Q: An arginine sits on a strand of this target, close to two isoleucines. What is the protein, and what is the binder?

A: The target is the sulfur carrier protein ThiS from Bacteroidota, and the binder is a nanobody. Every structure and outcome here is computed, not measured.

Q: Take these sequences, numbered sequentially rather than by an antibody scheme.

Target: MEILLNNKPDKIEGFKKLTVKELLNLKKYTYKMLIVRVNDKTVKSDDYEKTYIKEGDNVAVIHLMTGG

Starting nanobody: QVQLVESGGGSVQAGGSLRLSCAASGSTSKILARGWFRQAPGKEREGVAALLLDIDEAYYANSVKGRFTVSLDNAKNTVYLQMNSLKPEDTALYYCAAFIDRTSRGGSQDFDLYWGQGTQVTVSA

Predicted complex (target, then binder):
């Protein structure tokens, strides 16, 4: 499937959909202080395992530790 | 567009407490998150705590969990960092930051980061 990830097209092989938690693990975004947005909605950390990402979704993962 | 002013820094003995304040002014309606960062001499700036405003969720660095608490006073547009059980390793210049949602309608997600000037915290053994 293909999504927009941090404003860039990203092909995710072997999935029709996946959870936010699965995406974070797949991309190795394992840092604690993250803002995760799916289609302009912020996802709570407690909801990572039950929030799904599908074809064409607009996803942002922002690490609050990065300056810039 | 957004100006941030920290206060509350100072010197304290290990085991003591300090409360930092960060007042925001200007175009504050698009602030997604308010955070606290610190930089010790010779080290990189690191995140300490952050508050996601739209979901009211707080994040903490592992090194400060259980000792520091971030909170917000909406009426004063002021975020606080309550620092308890302070250690010499907490000595640093502390900055508040605001993460601004600049995402355009129907378009690219974009965020800006604004910084305060910093307030010094010194913890003596």

What does the nanobody substitution D101→Y in CDR3 do?

A: It is predicted to be harmless, but no help. The starting design has no reliable pose, and the tyrosine only grazes target D40. The start remains the current lead.

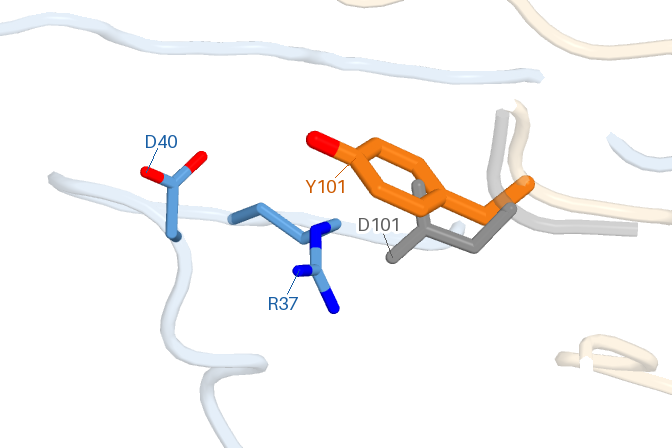
D101→Y near target R37 and D40, with the old side chain gray, the new one orange and target residues blue. These views use one predicted model apiece and draw its polar contacts as dashes; the discussion ignores those that don't recur across predictions.

Q: What about I55→L/Y59→E in CDR2 with F99→L/L113→V in CDR3?

A: The prediction is essentially unchanged. L55 rests on target T42, E59 hydrogen-bonds to target S45, L99 meets target I35 and I62, and V113 brushes target L64. These contacts bring no advantage, so none of the substitutions is kept.

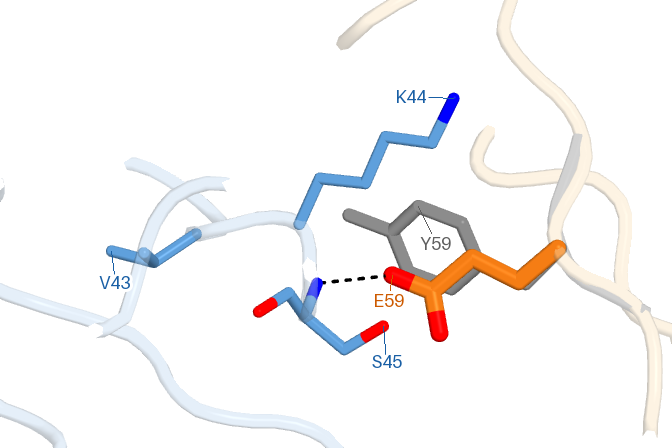
Y59→E near target V43, K44 and S45, with the old binder laid onto the new pose.

Q: And D54→E/I55→L/L113→V?

A: This mutant comes out level with the start. E54 forms a salt bridge with target R37 and a hydrogen bond to target T42, which L55 also touches. V113 finds no lasting partner.

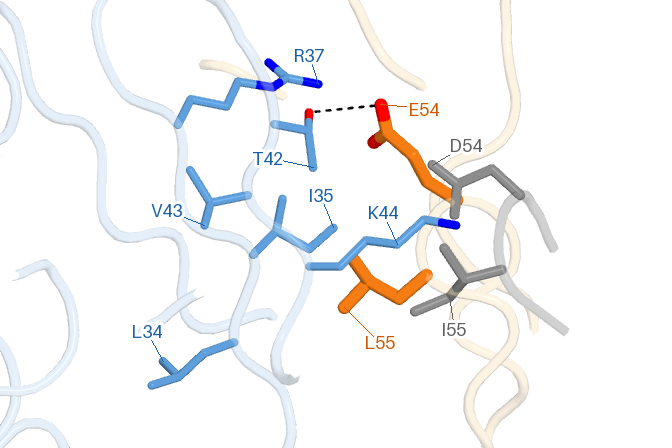
I55→L/D54→E near target R37, T42 and K44, with the old binder laid onto the new pose.

Q: How does I55→M/D101→T/S108→M fare?

A: The predicted effect is neutral. The pose stays uncertain, leaving no contacts to interpret.

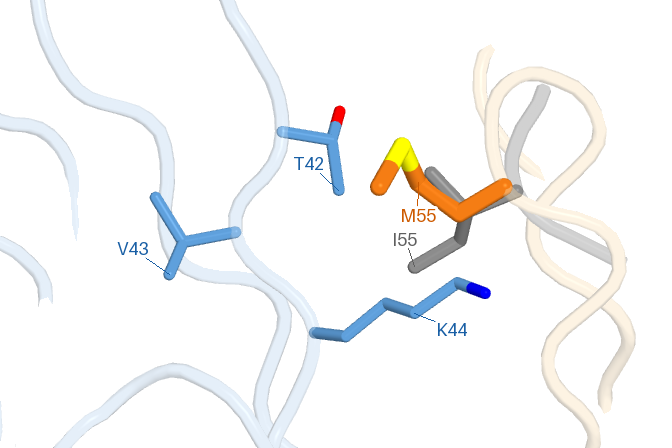
I55→M beside target T42, V43 and K44.

Q: What of A33→R/Y59→F/F111→N, one in each CDR?

A: That is a predicted loss. Neither this mutant nor the start docks reliably, so contacts cannot say why.

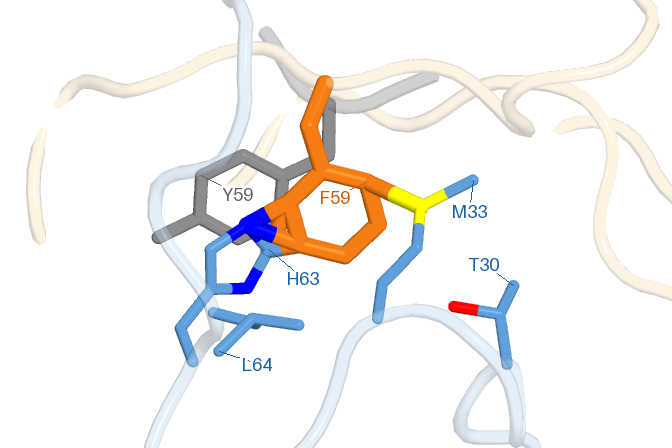
Y59→F near target M33, H63 and L64, with the old binder laid onto the new pose.

Q: And F99→W/Q109→R/F111→Y, all in CDR3?

A: There is no predicted gain or loss. W99 lies against target L64, Y111 against target I62, and R109 makes a backbone hydrogen bond with target N7. The start still leads.

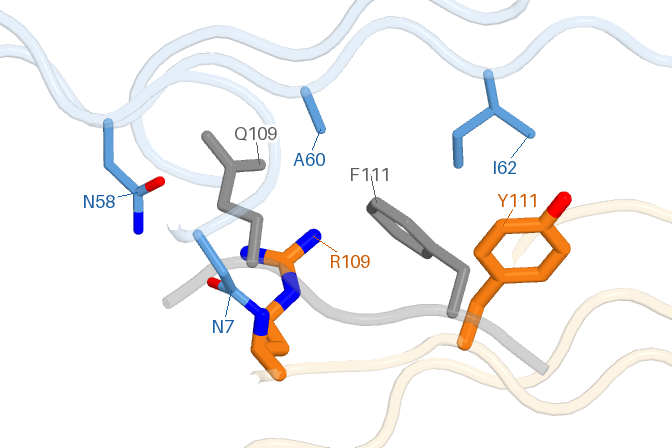
Q109→R/F111→Y near target N7, N58 and I62, with the old binder laid onto the new pose.

Q: What does F99→Y/Q109→R/L113→D give?

A: It is predicted to be harmless, again without benefit. No dependable pose emerges.

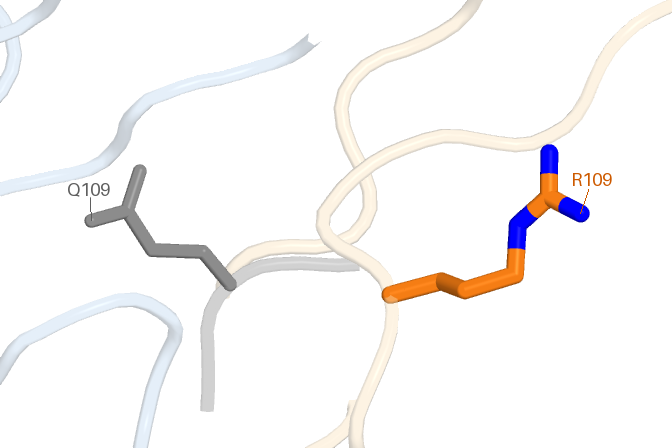
Q109→R, with the old binder laid onto the new pose and no target residue close enough to draw.

Q: How about I55→V/F99→W/F111→Y/L113→R?

A: This comes out ahead in the prediction and becomes the current lead, with defined contacts where the start has none. V55 sits on target T42 and K44, and W99 covers target I35 and L64. Y111 lies across target R37, A60 and I62 while hydrogen-bonding to R37, a double role suited to a ring bearing a hydroxyl. R113 bonds to the target backbone at L64 and T66. W99 and Y111 appear in an earlier mutant without a gain, so the combination seems to matter.

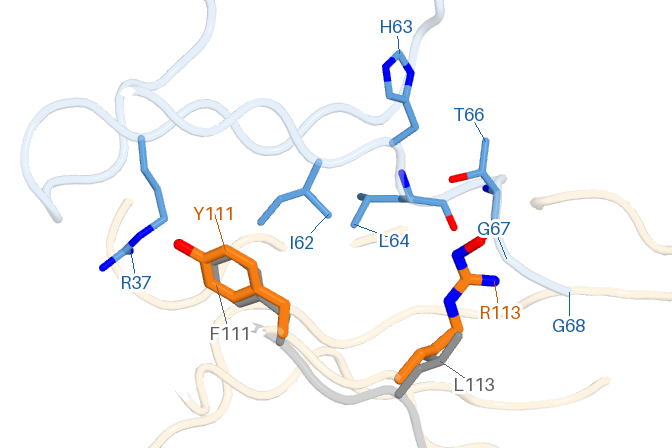
F111→Y/L113→R with target R37, I62, L64 and T66.

Q: On that background, what does D54→I/V55→A/Y59→R do?

A: The predicted effect is negative, and the pose becomes unreliable. In the current lead, D54 pairs with target R37 and hydrogen-bonds to target T42, while Y59 lies on target M33 and L64 and bonds to the backbone of target L34. Isoleucine cannot supply the charge, alanine offers less packing than V55, and arginine brings charge to a greasy patch. Any of these could be responsible.

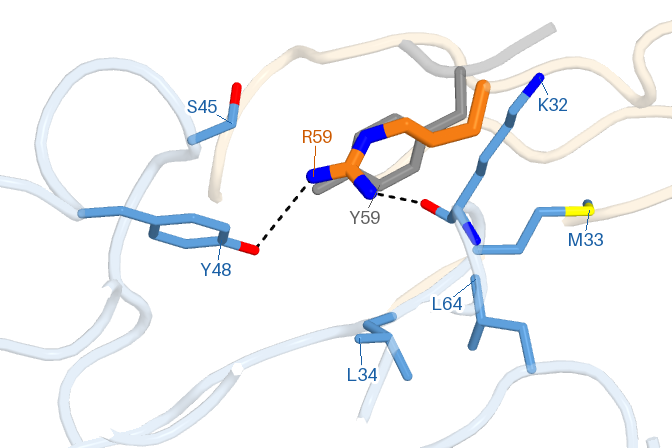
Y59→R near target M33, L34 and L64.

Q: And D54→E/Y59→F/S108→A?

A: A predicted gain makes this the current lead. E54 keeps the aspartate's links to target R37 and T42. F59 stays on target M33 and L64 but gives up the hydrogen bond, and A108, like the serine, only skims target N7. Elsewhere, nanobody Q109 leaves target A60, and nanobody E57 no longer sits close to the like charge of target D46. That relief may help, but no single substitution can be credited.

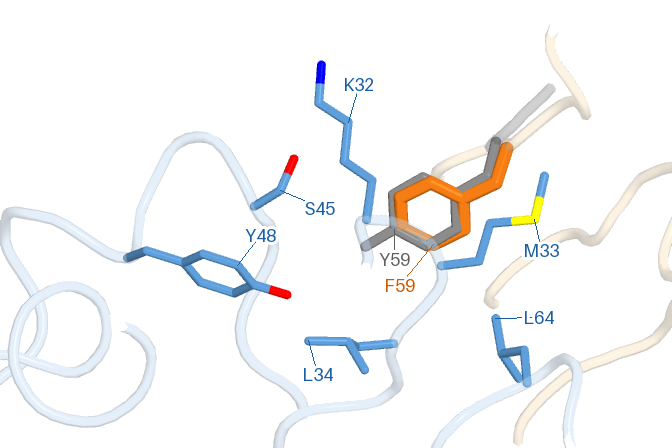
Y59→F near target M33, L34 and L64.

Q: What about Q109→R alone?

A: It is predicted to be helpful and is carried forward. Arginine keeps the glutamine's backbone hydrogen bond with target N7, adds packing on target D40 and N58, and forms a salt bridge with D40. The gain belongs to this substitution, probably through the charge pair. Earlier mutants containing it show no gain, which suggests the rest of the interface must position it first.

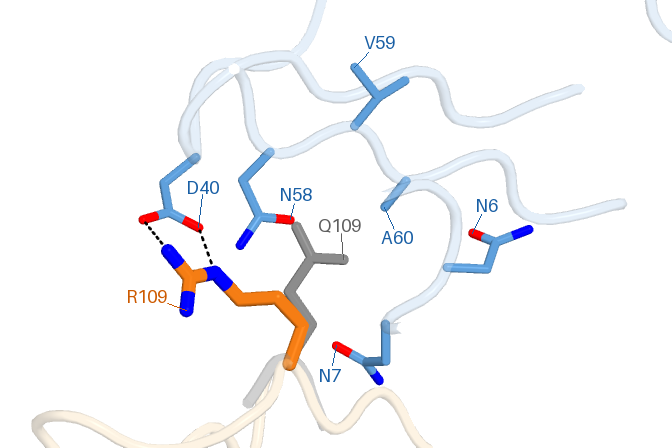
Q109→R with target N7, D40 and N58.

Q: How does D56→M/F59→Y/A108→E fare?

A: It comes out far behind in the prediction. Position 56 in CDR2 has no stable target contact either way, Y59 covers target M33 and L64 as the phenylalanine does, and E108 presses more closely on target N7 than the alanine. These contacts do not explain so large a loss.

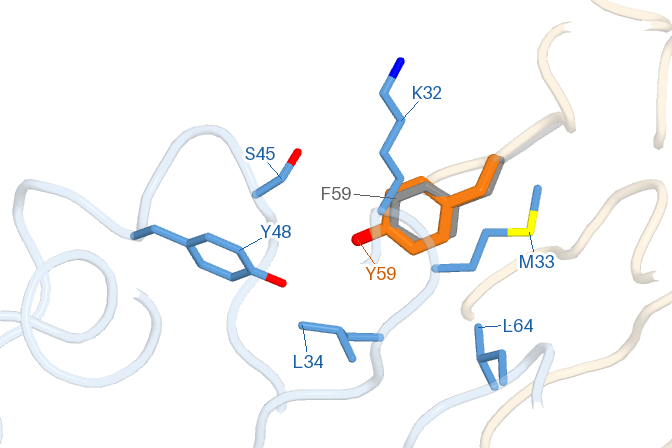
F59→Y beside target M33, L34 and L64.

Q: And L53→A/F59→Y/A108→E?

A: This is predicted to be harmful. Position 53 in CDR2 has no regular target partner before or after. Y59 regains its bond to the backbone of target L34, E108 again lies on target N7, and nanobody A33 reaches target I35, but nanobody E54 loses its packing and backbone hydrogen bond at target T42. Both mutants carrying F59→Y/A108→E fall behind, which casts suspicion on that pair without separating the two.

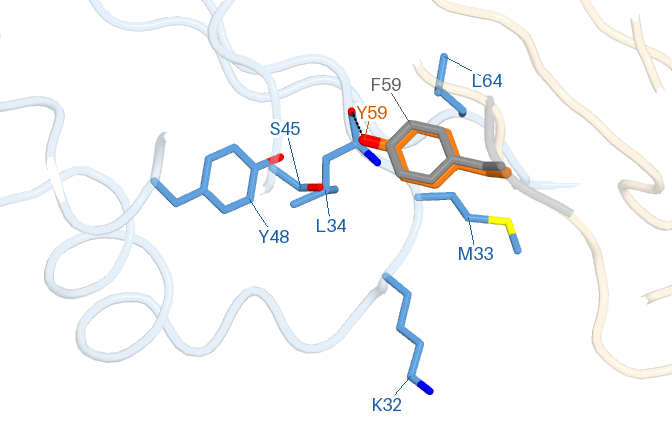
F59→Y with target K32, M33, L34 and L64.

Q: What does S29→F in CDR1 with G106→S/R113→S in CDR3 do?

A: The predicted effect is positive, and this becomes the current lead. None of the new side chains holds a steady target contact, and R113's bonds to the target backbone at T66 and G67 are gone. The effect may be indirect: nanobody L32 and A33 now settle on target I35 as nanobody L52 leaves it. The gain comes despite nanobody K30 approaching the like charge of target R37, F59 leaving target L64, and E54 losing its bond to the target backbone at T42.

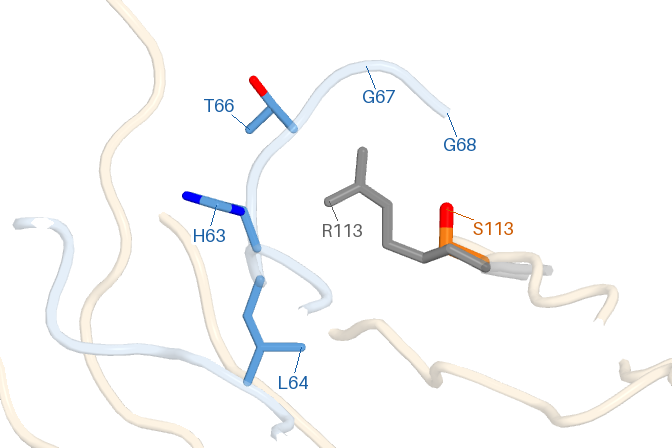
R113→S near target L64, T66 and G67.

Q: What of V55→Y/F59→W/W99→L?

A: The result is a large predicted loss. Y55 keeps the valine's partners and adds a bond to the backbone of target T42, while W59 extends from target M33 to K32. L99 keeps target L64 but trades target M65 for I35 and I62. Meanwhile nanobody L32 and A33 lose their hold on target I35, A33 also leaves target L64, and nanobody E57 nears target D46 again. The resized side chains may shift the fit at CDR1's expense.

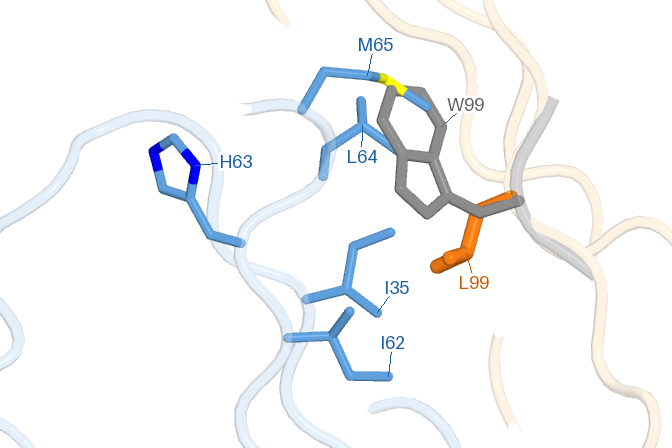
W99→L among target I35, I62, L64 and M65.

Q: And L32→A/A33→G/S113→L?

A: It falls far behind in the prediction, with no reliable pose. In the current lead, L32 rests on target I35 and R37, and A33 on target I35 and L64, whereas S113 has no steady partner. Trimming the two CDR1 side chains plausibly removes needed nonpolar contact, though the leucine at 113 may contribute.

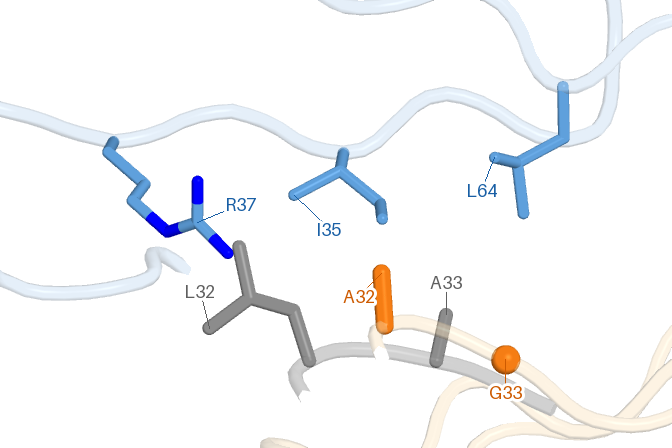
L32→A/A33→G with target I35, R37 and L64.

Q: Which design is best overall?

A: The one carrying S29→F/D54→E/I55→V/Y59→F/F99→W/G106→S/S108→A/Q109→R/F111→Y/L113→S. It comes out far ahead of the start in the prediction, with a confidently modelled interface.

Final nanobody: QVQLVESGGGSVQAGGSLRLSCAASGSTFKILARGWFRQAPGKEREGVAALLLEVDEAFYANSVKGRFTVSLDNAKNTVYLQMNSLKPEDTALYYCAAWIDRTSRSGARDYDSYWGQGTQVTVSA

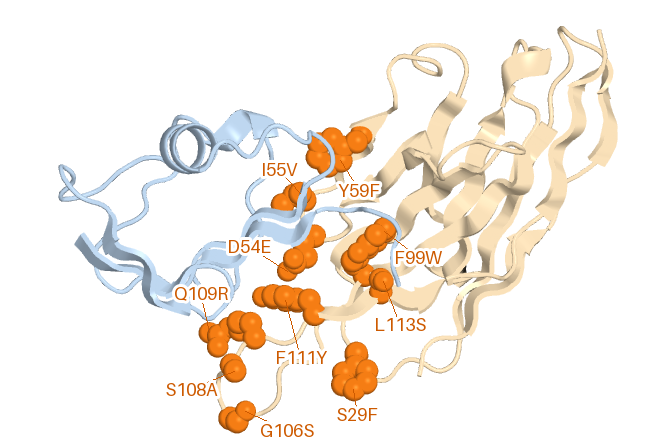
The final complex, with the target pale blue, the binder pale orange and side chains that differ from the start as orange spheres.

Q: What does this target want from a binder?

A: The predictions favor acidic and aromatic partners around target R37: nanobody E54 and D101 form salt bridges with it, and Y111 hydrogen-bonds to it while covering target A60 and I62. They also favor an arginine at nanobody 109 facing target D40, the only gain traced to a single substitution.

The target's nonpolar patch of M33, I35, L64 and M65 is best matched by nanobody L32, A33, F59 and W99, supported by framework F37 and W115. At the polar edge, nanobody V55 sits on target T42 and K44, and nanobody E57 hydrogen-bonds to target S45. Position 113 appears not to need a target contact.

The predictions disfavor trimming nanobody 32 and 33, dropping the acid at 54, resizing 55, 59 and 99 together, and combining Y59 with E108, although each warning comes from mutants with several substitutions. Extra contacts alone do not ensure a predicted gain, especially when they displace the nonpolar packing.